Researcher: The target is a bacterial RimJ/RimL family protein N-acetyltransferase: MNIPELETERLRLRAWRDSDIEPYIEMCADEEIMRHLTGKPMTRQEGWRHAAYIIGHWQLRGYGHWALEHKESGLFAGRLGFFNPEDWPGFEIGWAISRPFWRQGLAEEGARRALAYAFEEMGREELISVINPENTASIALAEKLGERYQRDDEVFGHKVSIYGMSKRDWLAANKA

The starting nanobody is: EVQLVESGGGLVQAGGSLRLSCVASGIDARLRILAWYRQPPGNERDWVATIYYKQKAYADSVKGRFTVSRDNAKNTLYLQMNSLEPEDTATYYCWDKNNKIWGQGTLVTVSS

Backbone model:
């Protein structure tokens, strides 16, 4: 499979490497990161399986979450990309940033590059984000990107809020 | 106040080894993104290696020859340099990304 590489000023969105797995397991075990996502940290075994799930998603769908590399430091900085496994609410954009890289605008920077890829290269007409209603930071970012609240939903027994955006809305916001 | 102090530079023959040290004060080195850079004579500073927690990253030019590490008890960052080449000649600097603080540098000269 050929996984496209995308770049921003500070990030490389690339295929996963073996060296990304340990940092990712540590992210999944981090209470601060997981409080903002699932509310509960993962064990090492669960984190490893989640990495395999994300990597396998690329094979099954032809798209997925990229590993984020912070160019200046060379470090793994998290994951960002698209997600739509079986019975998911739709074609989703999502993100999780490693804690030392928080509050530097990296999620927004990466997400804007991924949005351009989805609408201009993949030919998508719309996309969503599936967000824990208590994750105010992710909601704020989704809104800043141009997504709007659409509905409440439930995923694996957890209440979520669905935010979304059309290609038309994205093009209008980016024509400045 | 945050300070980084490098030491361990010197003159070494090609093929030789050196270990550089960077003693950190005013921060906990375990919790920072710390890096080694080098500035060859008459050139810009180039990234060499980064360490954060268990993650390490290296410039292609030094992979397999240089190793970055940290001694938590001494709050000290190390750069082990093996198989040194004349093009490794440079002033080596320690960098704390979070505070944007450089050390004063330690000169490494590799003779042929």
């Amino acid at each position: 499979m050929n996984i496209p590489e995308l770049e921003t000023e500070r990030l490389r969105l690339r295929a996963w490497r073996d060296s990304d797995i340990e940092p990712y397991i540590e992210m999944c075990a981090d209470e601060e990161i997981m409080r903002h996502l699932t509310g509960k940290p993962m064990t090492r075994q669960e984190g490893w399986r989640h990495a395999a799930y994300i990597i396998g998603h690329w094979q099954l769908r032809g798209y997925g979450h990229w590993a984020l590399e912070h160019k200046e430091s060379g470090l793994f900085a998290g994951r960002l990309g698209f997600f739509n496994p079986e019975d998911w609410p739709g074609f989703e954009i999502g993100w999780a940033i490693s804690r030392p890289f928080w509050r530097q605008g990296l999620a927004e920077e990466g997400a804007r590059r991924a949005l351009a890829y989805a609408f201009e290269e993949m030919g998508r007409e719309e996309l969503i984000s599936v967000i824990n209603p208590e994750n105010t930071a992710s909601i704020a970012l989704a809104e800043k990107l141009g997504e709007r609240y659409q509905r409440d939903d439930e995923v694996f027994g957890h209440k979520v809020s669905i935010y979304g955006m059309s290609k038309r809305d994205w093009l209008a916001a980016n024509k400045a | 106040e945050v300070q980084l102090v490098e030491s361990g530079g010197g003159l070494v023959q090609a093929g030789g080894s050196l270990r550089l040290s960077c003693v950190a004060s005013g921060i906990d080195a375990r919790l920072r993104i710390l890096a080694w850079y080098r500035q060859p004579p008459g050139n810009e500073r180039d990234w060499v290696a980064t360490i954060y927690y268990k993650q390490k990253a290296y410039a292609d030019s030094v992979k397999g020859r240089f190793t970055v590490s940290r001694d938590n008890a001494k709050n000290t960052l190390y750069l082990q340099m093996n198989s040194l080449e004349p093009e490794d000649t440079a002033t080596y600097y320690c960098w704390d990304k979070n505070n944007k603080i450089w050390g004063q540098g330690t000169l490494v000269t590799v003779s042929s």

Where do they meet?

Modeller: At the target's loop spanning Glu72 to Phe76, the adjoining strand residue His70, and helical residues including Pro23, Glu26, Pro100 and Phe101. Numbering is sequential along each chain, with no antibody scheme. Every structure and binding outcome here is computed, and none is measured.

Researcher: What does Leu34Met + Ala57Ile do, in CDR1 and CDR2?

Modeller: Predicted affinity is far lower. Leu34 has no lasting target contact, while Ala57 rests against the target's Gly74. The mutant has no reliable placement, so neither substitution can be singled out.

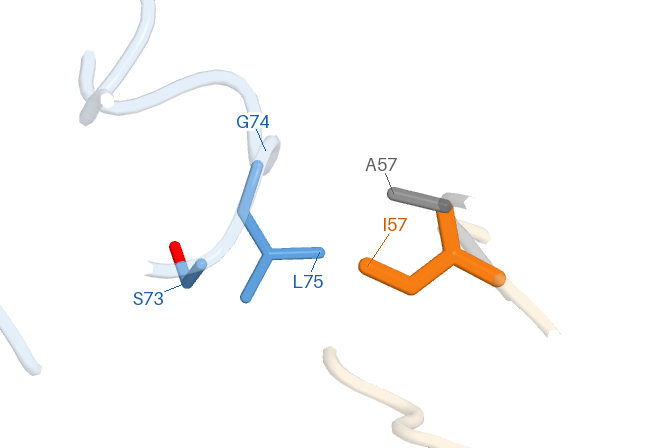
Ala57Ile near target Ser73, Gly74 and Leu75, with the old side chain gray, the new one orange and target residues blue. Here and below, any dashes link polar atoms that lie close in one sampled model; the text goes by what most predictions agree on, which may be fewer bonds.

Researcher: And Thr50Glu + Lys54Ile, both in CDR2?

Modeller: This is a much poorer predicted binder. Thr50 touches the target's Ser73 and Leu75 and hydrogen-bonds to the Ser73 backbone, while Lys54 forms a salt bridge with target Glu26. A charge beside leucine and a hydrocarbon beside glutamate could both be unwelcome, but no dependable pose emerges.

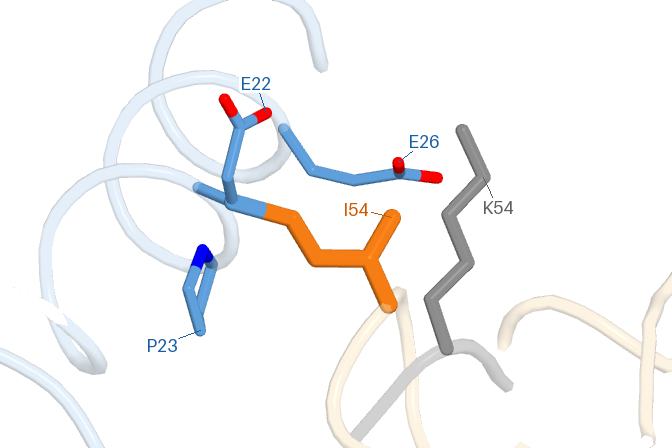
Lys54Ile near target Glu22, Pro23 and Glu26.

Researcher: What about Ile33Thr + Thr50Tyr?

Modeller: The predicted effect is strongly negative, and the docking becomes uncertain. Ile33, in CDR1, lies against a hydrophobic patch of target Leu75, Pro100 and Phe101. Threonine offers that patch less nonpolar surface, and tyrosine may crowd position 50.

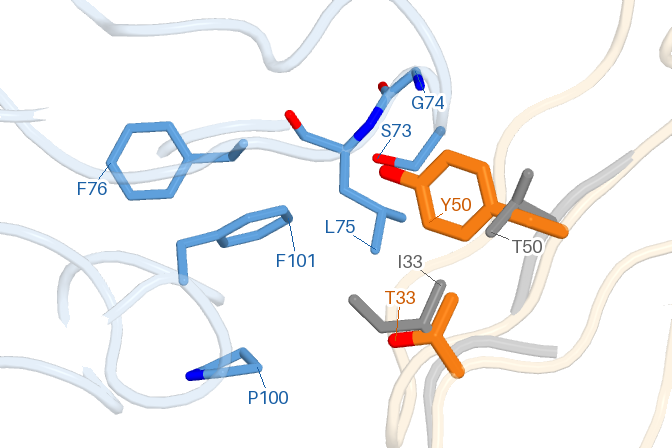
Ile33Thr + Thr50Tyr overlaid on the earlier pose, near target Ser73, Leu75, Pro100 and Phe101.

Researcher: How does Gln55Asn + Ala57Asn fare in CDR2?

Modeller: It scores far below the starting design and finds no settled pose. Gln55 touches target Pro23 and Leu75 and hydrogen-bonds to the Phe76 backbone. The shorter asparagine may not reach, while Asn57 would put a polar group by target Gly74.

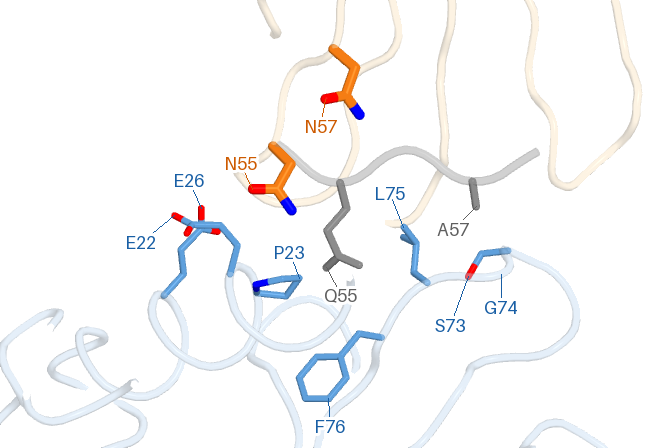
Gln55Asn + Ala57Asn near target Pro23, Gly74, Leu75 and Phe76.

Researcher: Tyr52His + Lys54Leu, in the same loop?

Modeller: The mutant is much less likely to bind, by the model. Tyr52 covers target Leu75 and Pro100, which a smaller, more polar ring may do poorly, and leucine cannot pair with Glu26. The new contacts are too uncertain to read.

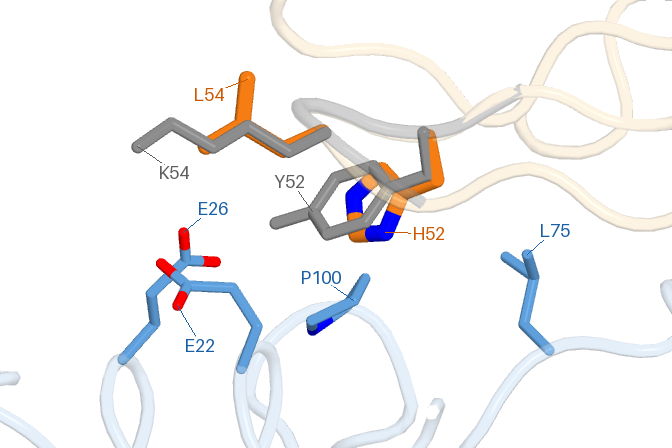
Tyr52His + Lys54Leu overlaid on the earlier pose, near target Glu26, Leu75 and Pro100.

Researcher: And Tyr52Ser + Lys54Leu?

Modeller: Predicted affinity is again far lower, with no trustworthy pose. Serine removes the ring altogether, but both mutants share Leu54, so neither isolates the role of Tyr52.

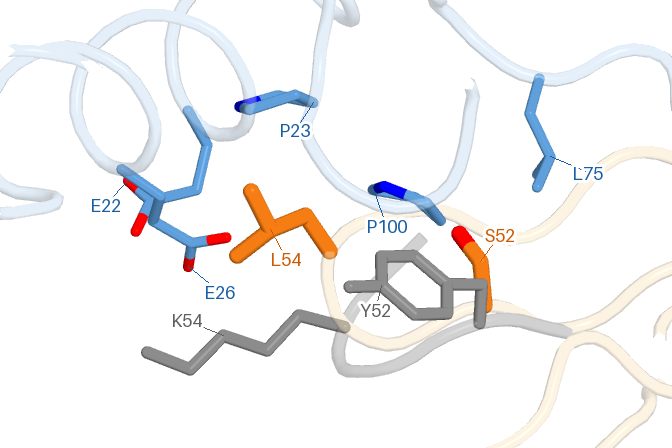
Tyr52Ser + Lys54Leu overlaid on the earlier pose, near target Glu26, Leu75 and Pro100.

Researcher: What happens with Lys97Leu, in CDR3?

Modeller: It is a better predicted binder and becomes the working design. Lysine touches only the target's His70, whereas leucine also meets Glu72 and Ser73. A compact, uncharged side chain probably fits this end of the loop more snugly.

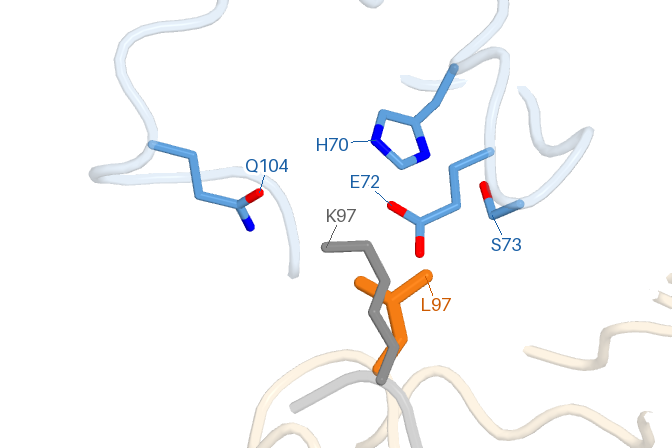
Lys97Leu near target His70, Glu72, Ser73 and Gln104.

Researcher: Then Lys56Thr + Leu97Lys?

Modeller: This scores below the working design. Position 56, in CDR2, holds no steady contact either way, and the restored Lys97 only grazes target His70 and Glu72. Lys54 gains a salt bridge to target Glu22, but Gln55 stops packing against target Phe76 and Asn98 loses its hydrogen bond to the target's Pro100 backbone. Losing leucine is the likelier cause.

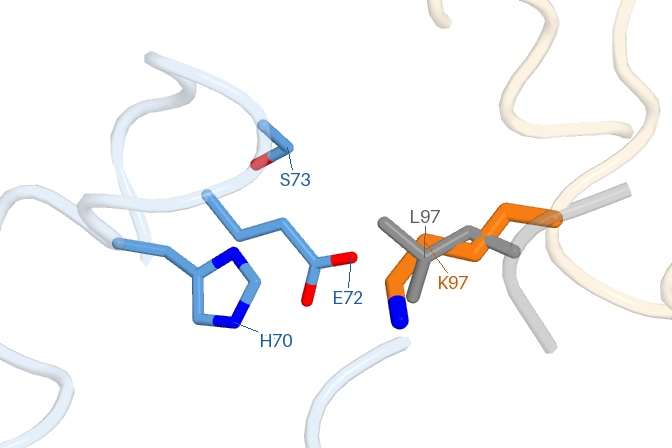
Leu97Lys near target His70, Glu72 and Ser73.

Researcher: What does Trp95Asn do in CDR3?

Modeller: Predicted affinity is about the same, and the working design keeps Trp95. Tryptophan merely brushes target Glu72 and asparagine makes no lasting contact, so little seems at stake.

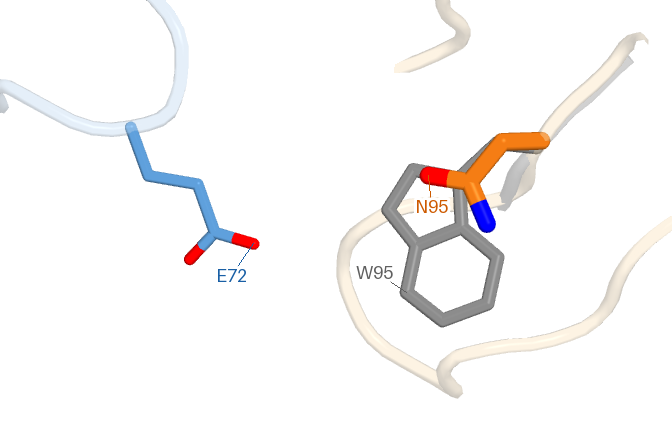
Trp95Asn near target Glu72.

Researcher: And Thr50Ala + Leu97Ile?

Modeller: The predicted effect is negative. Ala50 still touches target Ser73 but loses the hydrogen bond and the Leu75 contact. Ile97 keeps target Glu72 and Ser73 but misses His70. Ile33 also leaves Leu75, although Trp95 gains a hydrogen bond to Glu72. Thinner packing may explain the decline, with either substitution responsible.

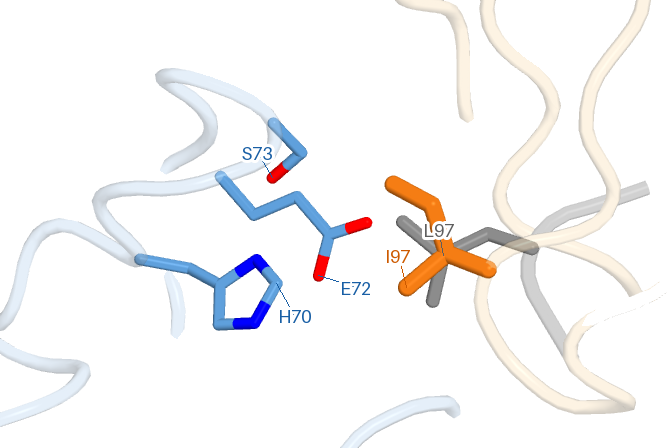
Leu97Ile near target His70, Glu72 and Ser73.

Researcher: How about Lys54Ser + Lys100Arg, in CDR2 and CDR3?

Modeller: Predicted affinity is higher, and both join Leu97 in the working design. Lys54 by now only skims target Glu22 and Glu26, whereas Ser54 hydrogen-bonds to Glu26 through both backbone and side chain. The binder's Lys100 has no steady partner, but Arg100 forms a salt bridge with target Glu72. Both suit acidic neighbours, and the credit cannot be divided.

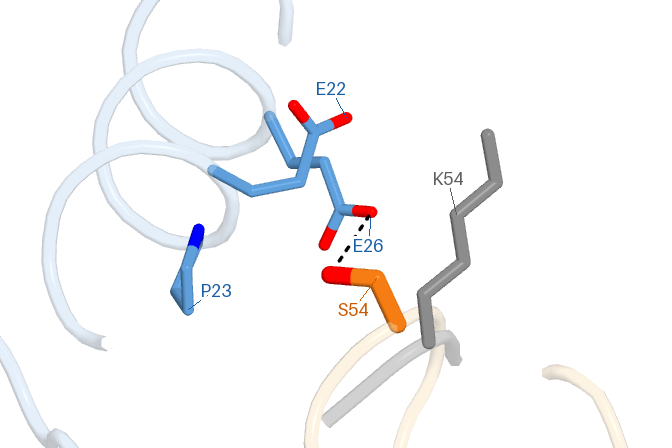
Lys54Ser near target Glu22, Pro23 and Glu26.

Researcher: What follows from Leu31Trp, in CDR1?

Modeller: It scores far below the working design. Leucine has no persistent target contact, and tryptophan lies against the target's Arg99. That added contact does not explain the drop, though the bulky ring might disturb CDR1.

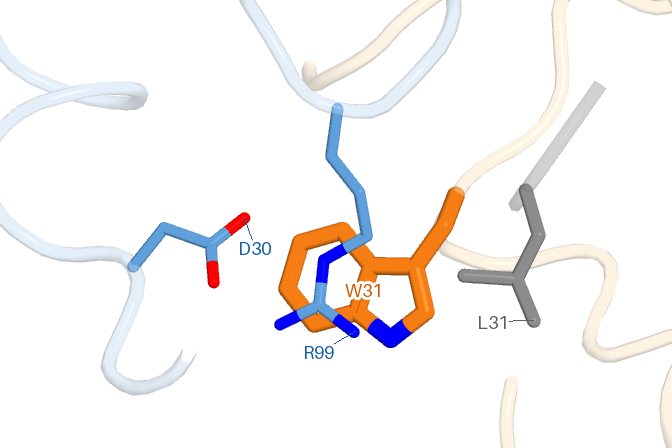
Leu31Trp near target Asp30 and Arg99.

Researcher: And Asn99Ser, in the binder's CDR3?

Modeller: This mutant is less likely to bind, by the model. Neither residue steadily touches the target, but Leu97 loses contact with target Glu72. Asn99 may help shape its own loop.

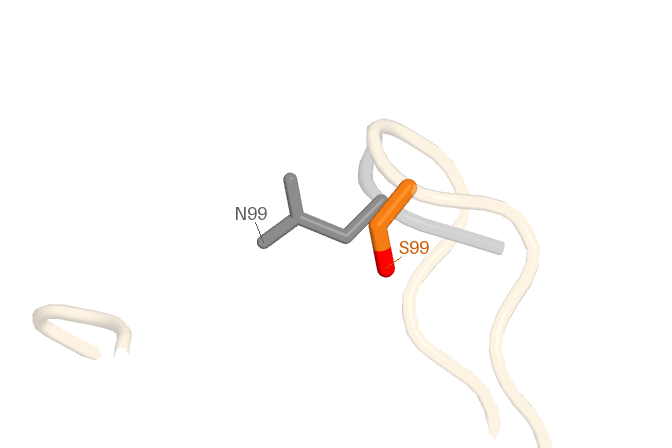
Asn99Ser, with no target residue close enough to be drawn.

Researcher: What about Thr50Val?

Modeller: It is a much poorer predicted binder, with no convincing pose. Valine is about threonine's size but lacks the hydroxyl, so it cannot keep a side-chain hydrogen bond to the target's Ser73 backbone. Yet the Ala50 mutant also lacks it and stays docked, so that bond is probably not the whole explanation.

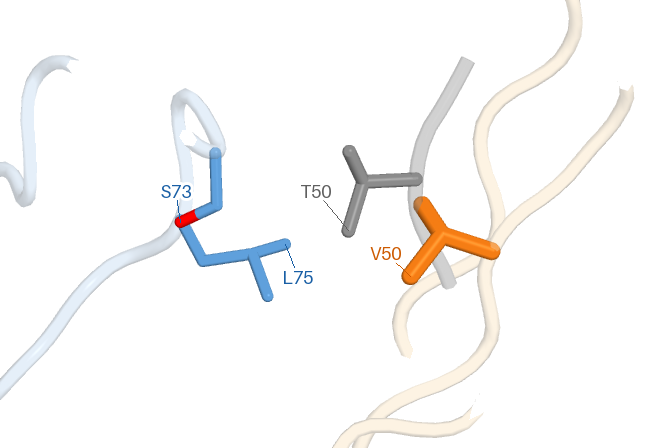
Thr50Val near target Ser73 and Leu75.

Researcher: How does Tyr53Gly + Ala57Leu turn out, in CDR2?

Modeller: Predicted affinity is much higher, and the working design takes both. Tyr53 lies against target Glu26, which glycine scarcely touches. Leu57 extends alanine's contact with target Gly74 to Leu75. Meanwhile Thr50 loses its packing and hydrogen bond with Ser73, and Tyr52 leaves Leu75. Glycine may let the loop resettle as leucine adds hydrophobic cover, but neither is tested alone.

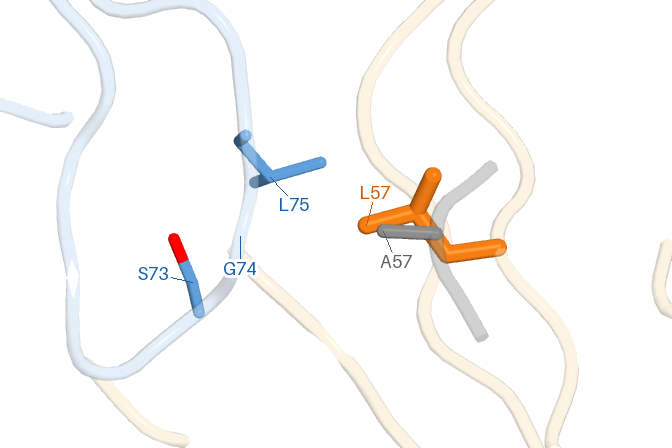
Ala57Leu near target Ser73, Gly74 and Leu75.

Researcher: And Ile33Trp + Asn98Thr?

Modeller: The predicted effect is strongly negative, leaving no credible pose. Tryptophan may be too large for Ile33's place against target Leu75, Pro100 and Phe101, and threonine may miss Asn98's hydrogen bond to the target's Pro100 backbone.

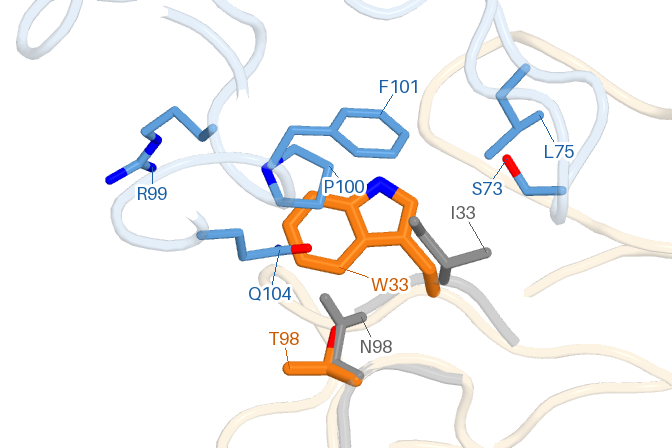
Ile33Trp + Asn98Thr overlaid on the earlier pose, near target Leu75, Pro100 and Phe101.

Researcher: Which design comes out best?

Modeller: The one carrying Tyr53Gly + Lys54Ser + Ala57Leu + Lys97Leu + Lys100Arg. It scores far above the start and has a confidently predicted interface. Its sequence is: EVQLVESGGGLVQAGGSLRLSCVASGIDARLRILAWYRQPPGNERDWVATIYGSQKLYADSVKGRFTVSRDNAKNTLYLQMNSLEPEDTATYYCWDLNNRIWGQGTLVTVSS

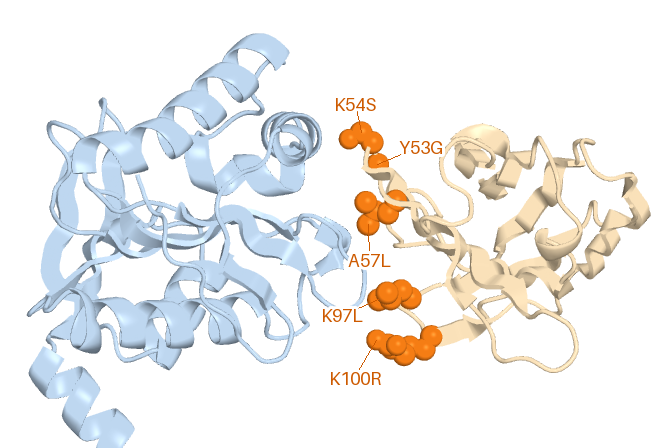
The final complex, with the target pale blue, the binder pale orange and side chains that differ from the start as orange spheres.

Researcher: So what does this target want from a binder?

Modeller: The predictions favor hydrophobic cover around the target's Leu75, Pro100 and Phe101, supplied by the binder's Ile33, Tyr52 and Leu57, with Thr50 alongside. Leucine beats lysine at binder position 97, beside target Glu72 and Ser73. Polar anchors complete the interface: Ser54 to target Glu26, Arg100 to target Glu72, and Gln55 and Asn98 to the target's backbone at Phe76 and Pro100. Gly53 is favored together with Leu57.

On single substitutions, the model argues against Trp31, Val50 and Ser99. Replacing Ile33, Tyr52, Gln55 or Asn98, or placing a hydrophobic side chain at position 54, also looks risky, though that evidence comes only from paired substitutions.